# Fitting an antibody to an ArsR family regulator

How does an antibody grip a site made of small hydrophobic side chains, exposed backbone and scattered charges? It must fit closely and supply partners for the polar groups it buries. Here that site lies across the helices and an adjoining loop of an ArsR family DNA-binding transcriptional regulator from Verrucomicrobiae.

Target: MMVELSAFGKALSHPARIAILHFMADKGEVPCLDIVAAVPLSQPACSRHVAELTKVGLLVARPDGNHVFYRLERASLARFCEAMSATLHPKTPLPLASLPTS

Starting antibody Fv: VH: EVQLVESGGGVVQPGGSLRLSCAASGFTFSDYVMHWVRQAPGKGLEWVSVISVDGYLSYYADSVKGRFSISRDDSKNSLYLQMNSLRTEDTALYYCAKRGHYRDYRRNKLYLALDVWGQGTTVTVSS VL: QSVLTQPPSASGTPGQRVTISCSGSSSIDDGYGINWYQQLPGTAPKLLIYSNNKRPSGVPDRFSGSKSGTSASLAISGLQSEDEADYYCAAILYNSKVVFGGGTKLTVL

Predicted structure:
């Protein structure tokens, strides 16, 4: 949980990635081009930010032919929010099995 | 009819402030990235600022960064530019512009252009 | 700063074909291509060409664009007196810039 929390924090440390998540918060599954059309970034820059969010599991990629679709992984986001809450309210115990070994 | 109408320009002294507005109609304003572009008298076009569709991400030309702030209110179909610490070199006609997009999903290609412009509002900064 | 370079002026007579050049290696490499704008005297810019060579609806086919390497061109065939305007090339770049060329004043003689 603490290593996962740190990884999510690193993924969220760029304003562009916050903006992408905010755009996707009320969306279902969208193709990459919909994300690129919503932000003032080049397509390669946007793809790199999407890859960073996907790497930590905040987004899920679904390849479909020569297209890729993305959705917000709401369970991962909920776990991140719980981990932040637990950090700020120390009476909430951390489950030992959810801590990363490395 | 797709239309952008700027307002809020005027005459101010150096160091002063102005807030520009841009009213949008004839399209779904909340779907589009929006820009401000300016044109000094007798000069060419100069890009000023851009804002994302949800308002969360914005960028500025180096010449205005830290002094200007772009914002949007989708409930009013409006774009804004707050201009602070104005300088004489900020004197220009200020346009708002819609960033049109066309998504070619087959080729995974995005086409972008500033496809609709307002008529502009004049800002004069002089002592 | 990235620069798109245009000649400051161009001229032609009615019926002629005129070309306006735009060069700039870093601006052209951004992947969204070159856009062209017409600005009639006292009016806002109007999009003529996007993605190097595509016309939006309502733009006559006598306006055409091309790109080769680091250079782009706007061509106007069948020149008309109402084509007298300023013409700008532009690129939408990575990290927040739209770069405009310096503009070309087209005079119809």
């Amino acid at each position: 949980m603490m290593v996962e929390l740190s990884a999510f924090g690193k993924a969220l440390s760029h304003p562009a990635r916050i903006a992408i998540l905010h755009f996707m918060a009320d969306k279902g599954e969208v193709p990459c081009l919909d994300i690129v059309a919503a932000v003032p970034l080049s397509q390669p820059a946007c793809s790199r930010h999407v890859a960073e969010l996907t790497k930590v599991g905040l987004l899920v990629a679904r390849p479909d032919g020569n297209h890729v679709f993305y959705r917000l992984e709401r369970a991962s986001l909920a776990r991140f929010c719980e981990a932040m809450s637990a950090t700020l309210h120390p009476k909430t115990p951390l489950p030992l099995a959810s801590l990363p070994t490395s | 009819e797709v239309q952008l109408v700027e307002s809020g320009g005027g005459v101010v002294q150096p160091g002063g402030s102005l807030r520009l507005s841009c009213a949008a109609s004839g399209f779904t304003f909340s779907d589009y990235v929006m820009h401000w572009v300016r044109q000094a008298p007798g000069k060419g076009l100069e890009w000023v600022s851009v804002i994302s569709v949800d308002g969360y991400l914005s960028y500025y030309a180096d010449s205005v960064k830290g002094r200007f702030s772009i914002s949007r209110d989708d409930s009013k179909n409006s774009l804004y530019l707050q201009m602070n610490s104005l300088r004489t070199e900020d004197t220009a006609l200020y346009y708002c512009a819609k960033r049109g997009h066309y998504r070619d999903y087959r080729r995974n290609k995005l086409y972008l252009a500033l496809d609709v412009w307002g008529q502009g509002t004049t800002v004069t900064v002089s002592s | 700063q990235s620069v798109l370079t245009q000649p400051p002026s161009a001229s032609g007579t009615p019926g002629q074909r005129v070309t306006i050049s735009c060069s700039g290696s870093s601006s052209i490499d951004d992947g969204y291509g070159i856009n062209w704008y017409q600005q009639l005297p006292g009016t806002a810019p109007k999009l003529l060409i996007y993605s190097n060579n595509k016309r939006p609806s309502g733009v006559p086919d006598r306006f055409s664009g091309s790109k080769s390497g680091t250079s782009a061109s706007l061509a106007i065939s069948g020149l008309q007196s109402e084509d007298e305007a300023d013409y700008y090339c532009a690129a939408i770049l990575y990290n927040s810039k739209v770069v405009f060329g310096g503009g070309t004043k087209l005079t119809v003689l």

Every structure and binding effect described here comes from computation, not laboratory measurement. Numbering runs sequentially along each chain. Antibody residues are marked VH or VL, and unmarked residues belong to the target. Each mutant is compared with the parent, the best design so far.

## The CDR3 loops and CDR-H2

VH K109, in CDR-H3, grazes target L33 and Q43. What does VH K109E mean for binding?

Prediction: Greatly reduced binding. No reliable pose emerges. Such faint contacts do not explain why reversing the charge costs so much.

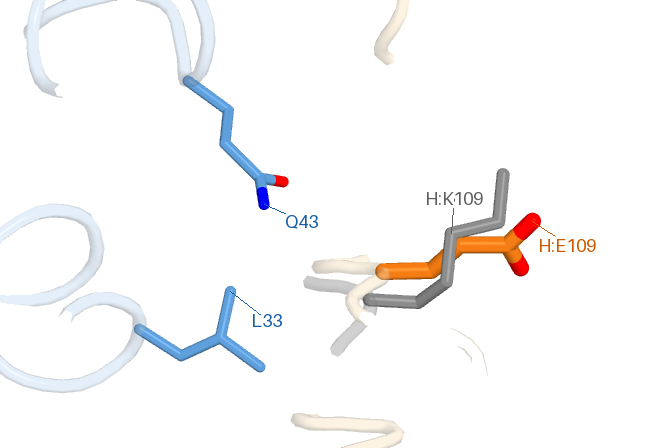
VH K109E near target L33 and Q43, with the old side chain gray, the new one orange and target residues blue. These views use one predicted model apiece and draw its polar contacts as dashes; the text follows the consensus of the predictions, so the two can differ.

VL Y94, in CDR-L3, rests against S42 and A45. Which way does binding move with VL Y94D?

Prediction: Nowhere much. Aspartate loses A45 but hydrogen-bonds to S42 through side chain and backbone, perhaps an even trade.

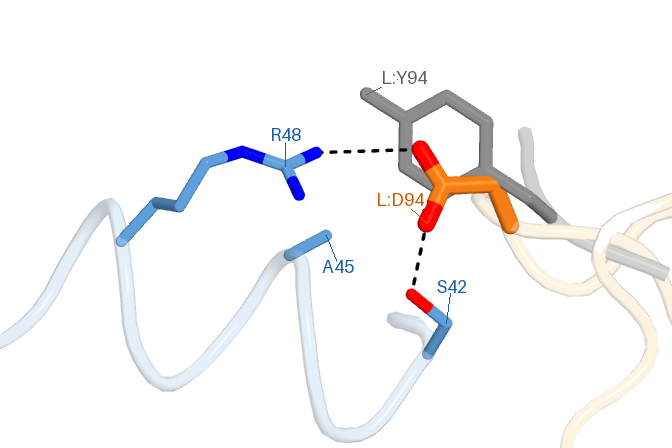
VL Y94D near target S42, A45 and R48.

VH S52, in CDR-H2, skims A38, V39 and P40. VH Y105, in CDR-H3, lies against P31 and L33 and hydrogen-bonds to D34 and H67. Is VH S52R/Y105R a good idea?

Prediction: A bad idea; binding drops steeply. The complex has no dependable pose, and either arginine could be responsible.

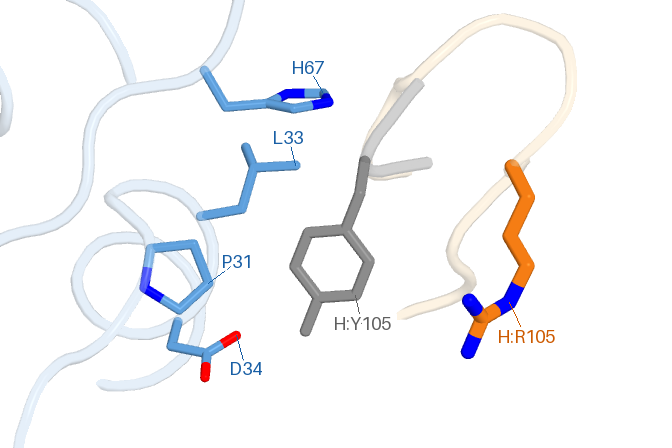
VH Y105R laid onto the parent's pose, near target P31, L33, D34 and H67.

Does VH S52Q, replacing only the serine beside A38, V39 and P40, help or hurt?

Prediction: It hurts badly. Again no pose is convincing. Glutamine is uncharged, so its size is the likelier problem.

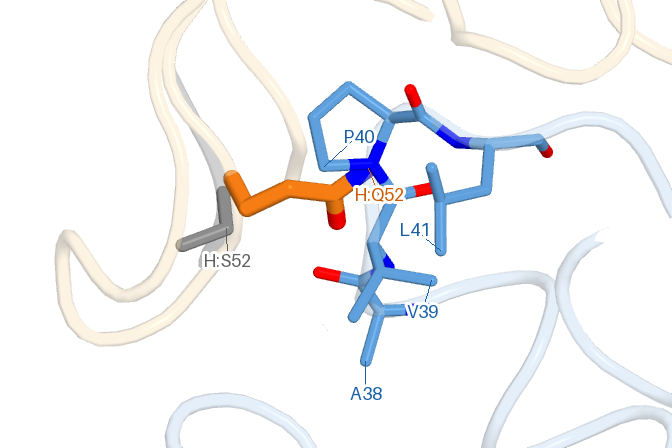
VH S52Q laid onto the parent's pose, near target A38, V39, P40 and L41.

## Around target S42 and H67

VL Y32, in CDR-L1, contacts S42 and hydrogen-bonds to the Q43 backbone, while VH K109 brushes L33 and Q43. What follows from VH K109E/VL Y32D?

Prediction: Greatly enhanced binding, making this the new parent. Both positions keep their contacts. Elsewhere, VH R99 gains hydrogen bonds to the V36 and L41 backbone and VH V33 reaches P40, while VH R103 and VH Y105 lose some packing.

The interface may be settling closer around the target loop. Since VH K109E alone fares poorly and VL Y32D is untested alone, the credit belongs to the pair.

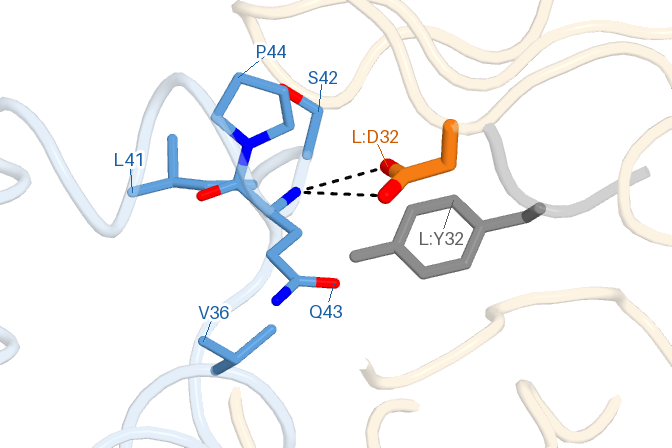
VL Y32D near target V36, L41, S42, Q43 and P44.

VL D32 now holds S42 and the Q43 backbone. Where does VL D32W send binding?

Prediction: Sharply downward. No credible pose remains. Tyrosine and aspartate both fit here, but the broader indole may not.

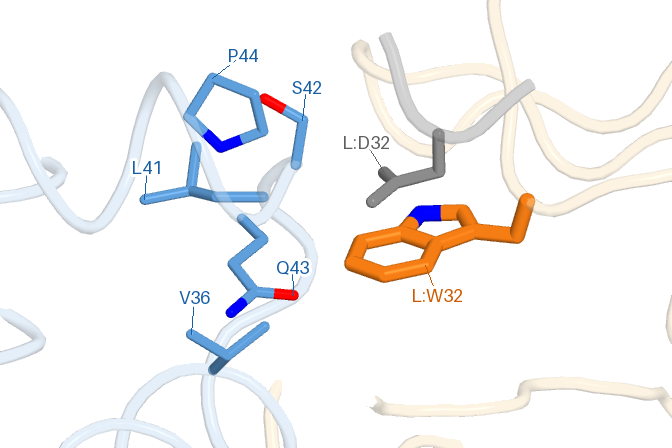
VL D32W near target V36, L41, S42, Q43 and P44.

VH N108, in CDR-H3, hydrogen-bonds to H67 and the N66 backbone. Is VH N108H a good idea or a bad one?

Prediction: Neither, really; binding holds steady. Histidine touches and hydrogen-bonds to both residues, apparently filling the same polar role.

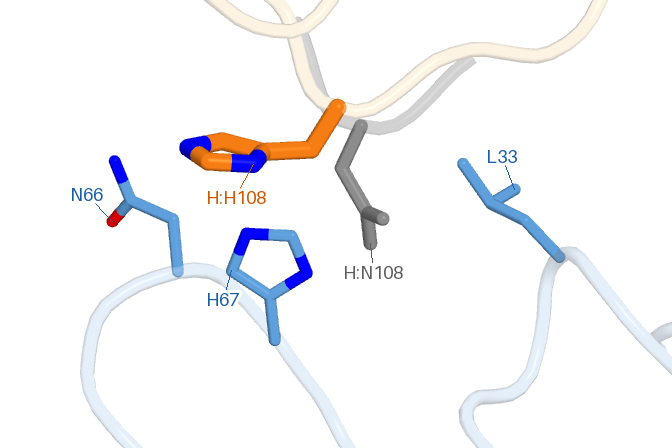
VH N108H near target L33, N66 and H67.

In this parent, VL Y94 only brushes L41, S42, A45 and R48. Does VL Y94H help or hurt?

Prediction: Neither. Histidine is just as loosely engaged, suggesting that little depends on this ring.

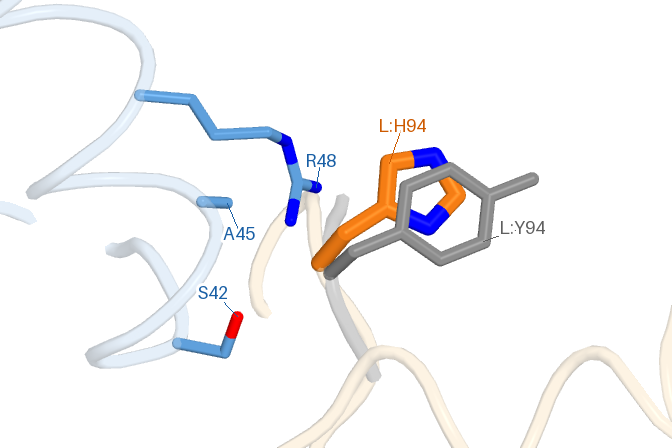
VL Y94H near target S42, A45 and R48.

## CDR-H2 and the helical face

VH L57 covers P15, A16, A19 and P40, while VL Y94 sits loosely near S42. How does VH L57T/VL Y94K affect binding?

Prediction: Reduced binding. Threonine keeps only A19, and neighbouring CDR-H2 residues lose some packing. Lysine stays peripheral. Lost hydrophobic cover is the likely cause, though this mutant cannot separate the replacements.

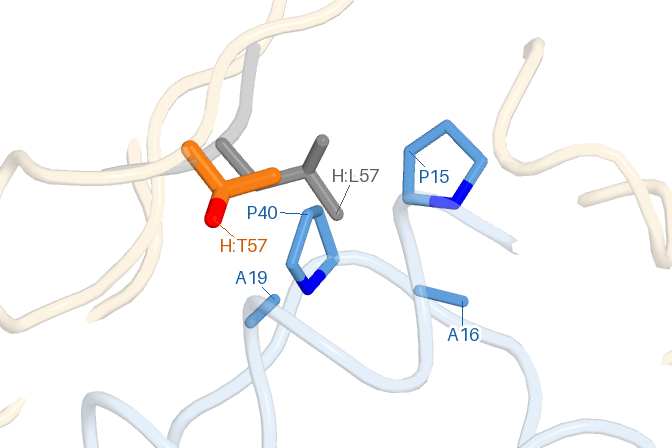
VH L57T near target P15, A16, A19 and P40.

VH V53 touches F23 and A38 and forms a backbone hydrogen bond with A38. Which direction does binding take with VH V53M?

Prediction: It stays about flat. Methionine loses F23 but keeps A38 and the backbone bond, which may matter more.

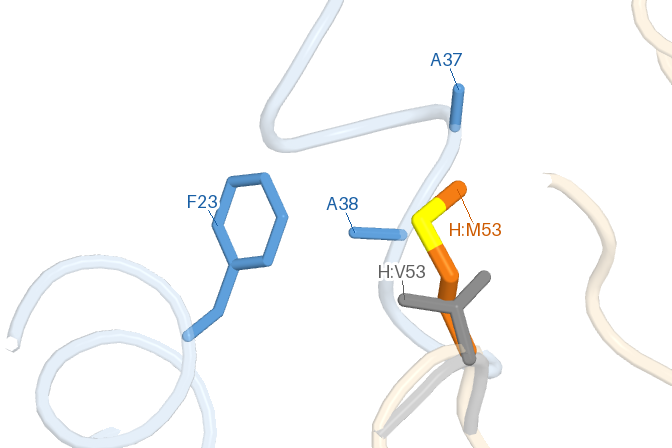
VH V53M near target F23, A37 and A38.

VH Y56 lies across I18, A19 and H22, whereas VH Y105 now only skims N66 and H67. Is VH Y56R/Y105R a good idea?

Prediction: A bad one; affinity falls. VH R56 hydrogen-bonds to H22 but abandons I18 and A19, and VH R105 grazes H67. Nearby contacts with F23 also disappear. The lost ring at VH 56 may be to blame, but neither replacement is isolated.

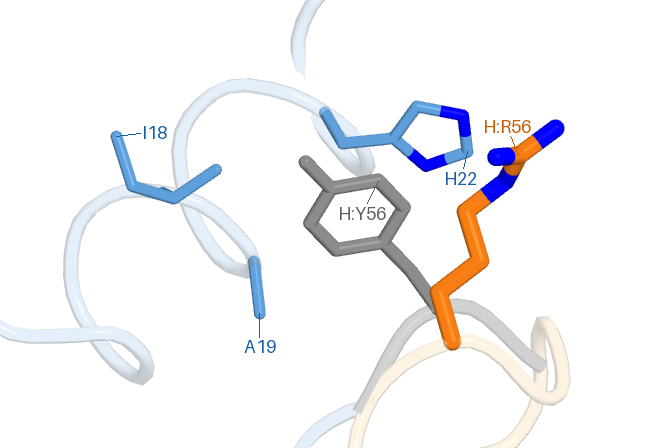
VH Y56R near target I18, A19 and H22.

With VH Y56 still on that patch and VL G31 of CDR-L1 just reaching S42 and P44, does VH Y56F/VL G31D help or hurt?

Prediction: Neither. Phenylalanine keeps I18, A19 and H22, so the hydroxyl seems dispensable. Aspartate makes only glancing contact.

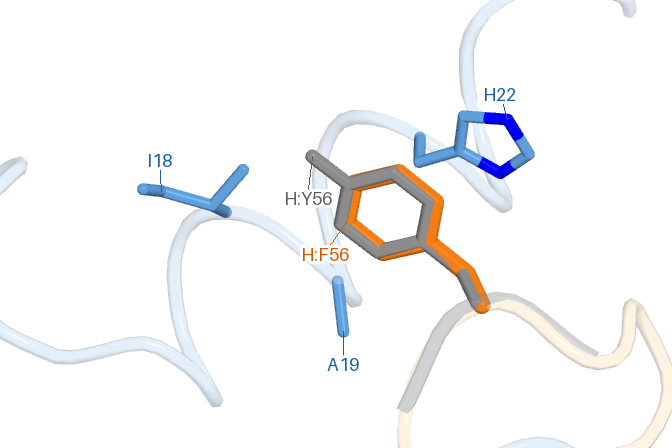
VH Y56F near target I18, A19 and H22.

## Along the target loop

VL S96, in CDR-L3, touches P40 and hydrogen-bonds to the P40 and L41 backbone. What is the consequence of VL S96G?

Prediction: Enhanced binding, and this mutant becomes the parent. Glycine gives up those bonds, and a salt bridge from VL D30 to R48 goes too, but VL Y94 gains a backbone hydrogen bond to S42. Glycine may let the loop seat better; the contacts alone do not explain the gain.

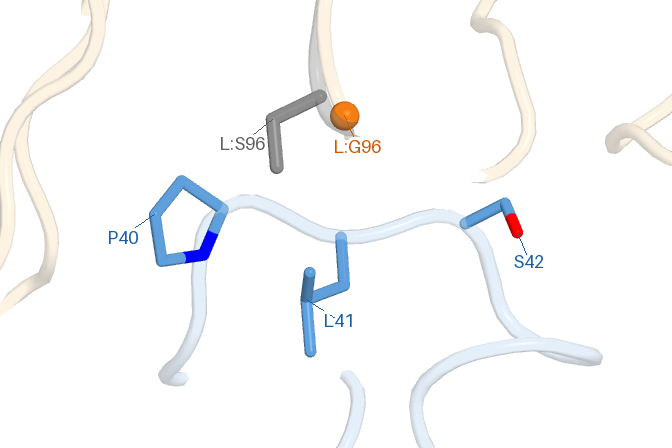
VL S96G near target P40, L41 and S42.

VH L112, in CDR-H3, lightly touches V36, L41, S42 and Q43. Which way does binding move with VH L112A?

Prediction: Hardly at all. Alanine has no lasting target contact, while VH N108 gains a backbone bond to Q43. The leucine probably contributes little directly.

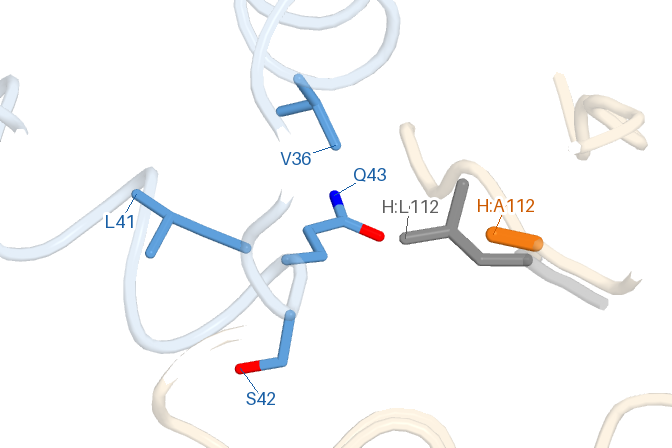
VH L112A near target V36, L41, S42 and Q43.

VH V50, in CDR-H2, presses on P40, and VH L112 skirts the same loop. Is VH V50K/L112N a good idea?

Prediction: A bad idea; binding drops heavily. Lysine hydrogen-bonds to the P40 backbone and asparagine to that of L41, yet VH V33 loses A38 and V39, and VL Y94 loses its S42 bond. Burying polar groups may cost more than the new bonds repay, though neither replacement is tested alone.

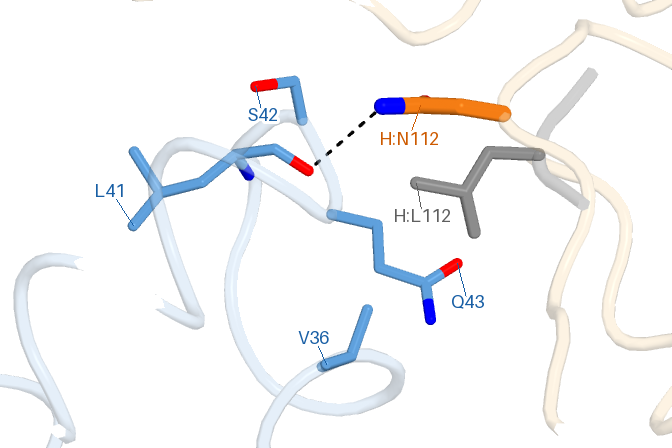
VH L112N near target V36, L41, S42 and Q43.

VL Y94 now lies against P44, A45 and R48, hydrogen-bonding to R48 and, through its backbone, to S42. Does VL Y94K help or hurt?

Prediction: Neither. Lysine makes only faint contacts, so the ring's interactions seem expendable. This also points toward VH L57T as the liability in the earlier pair, although the parent differs.

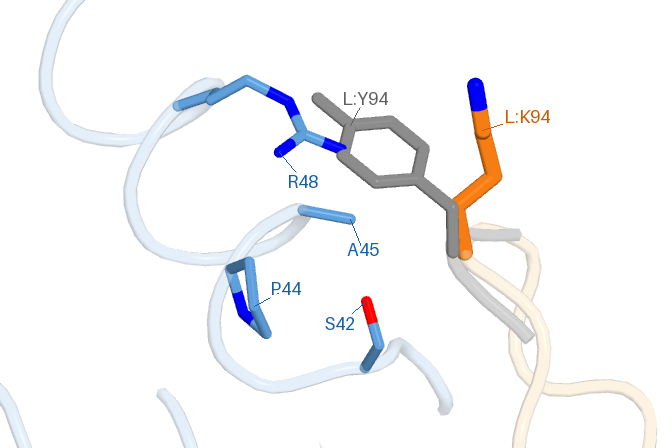
VL Y94K near target S42, P44, A45 and R48.

## CDR-H2 beside target A38

VH S52 sits against P40. What does VH S52R alone do to binding?

Prediction: Greatly reduced binding. No trustworthy pose forms. As with glutamine, a long side chain probably has no room, which could suffice to explain the earlier double-arginine result at VH 52 and VH 105.

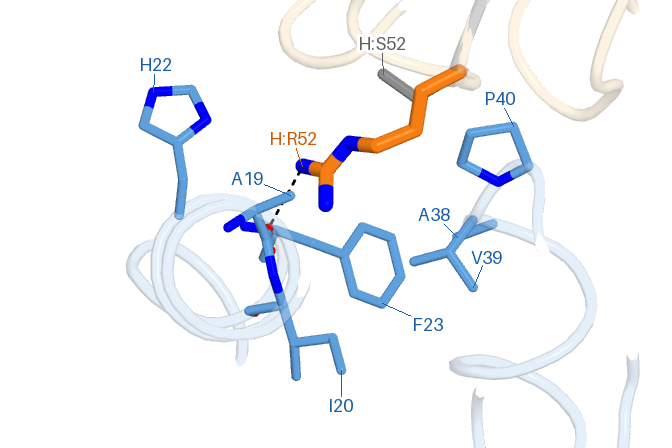
VH S52R near target A19, I20, H22, F23, A38, V39 and P40.

VH V53 still contacts F23 and A38. Where does binding go with VH V53I?

Prediction: It stays about level. Isoleucine preserves both contacts and the A38 backbone bond, as suits a similar branched hydrophobe, though VH V33 slips off A38.

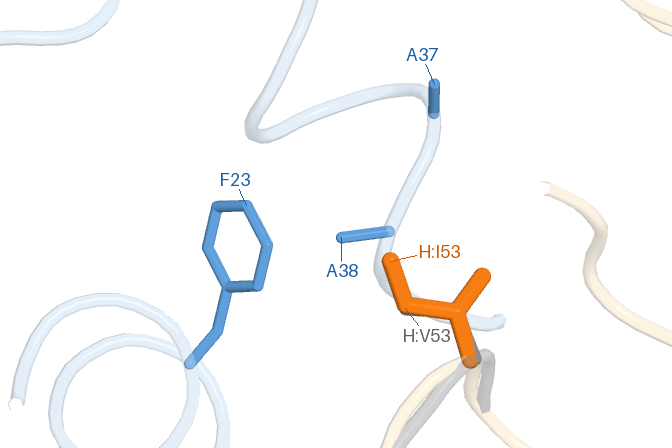
VH V53I near target F23, A37 and A38.

## What this target wants

The best design carries VH K109E/VL Y32D/VL S96G. It is predicted to bind far better than the starting antibody, with a confidently modelled interface.

Final Fv: VH: EVQLVESGGGVVQPGGSLRLSCAASGFTFSDYVMHWVRQAPGKGLEWVSVISVDGYLSYYADSVKGRFSISRDDSKNSLYLQMNSLRTEDTALYYCAKRGHYRDYRRNELYLALDVWGQGTTVTVSS VL: QSVLTQPPSASGTPGQRVTISCSGSSSIDDGDGINWYQQLPGTAPKLLIYSNNKRPSGVPDRFSGSKSGTSASLAISGLQSEDEADYYCAAILYNGKVVFGGGTKLTVL

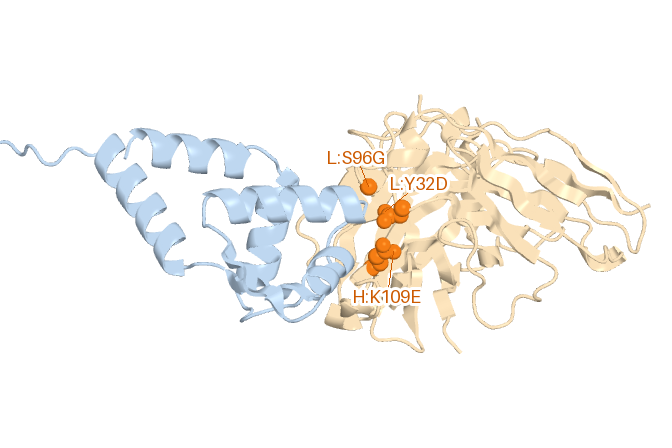
The final complex, with the target pale blue, the antibody pale orange and side chains that differ from the start as orange spheres.

The predictions favor hydrophobic cover for the helical face and P40: tyrosine or phenylalanine at VH 56, leucine at VH 57, valine, isoleucine or methionine at VH 53, and the small serine at VH 52. VH V33 and VH V50 complete the cradle for P40.

Polar partners occupy the rest of the modelled site. VH R99 binds the backbone from V36 to L41, VH D54 meets H22, and VH R103 pairs with D34, though none is tested by replacement. Asparagine or histidine at VH 108 suits N66 and H67. Beside the target loop, the predictions favor glycine at VL 96 and aspartate at VL 32, the latter together with VH E109. VL 94 tolerates varied side chains, and VH 112 can shrink to alanine.

They disfavor long side chains at VH 52, tryptophan at VL 32, VH K109E on its own, and combinations that trade hydrophobic packing in CDR-H2 for polar groups, even when new hydrogen bonds form.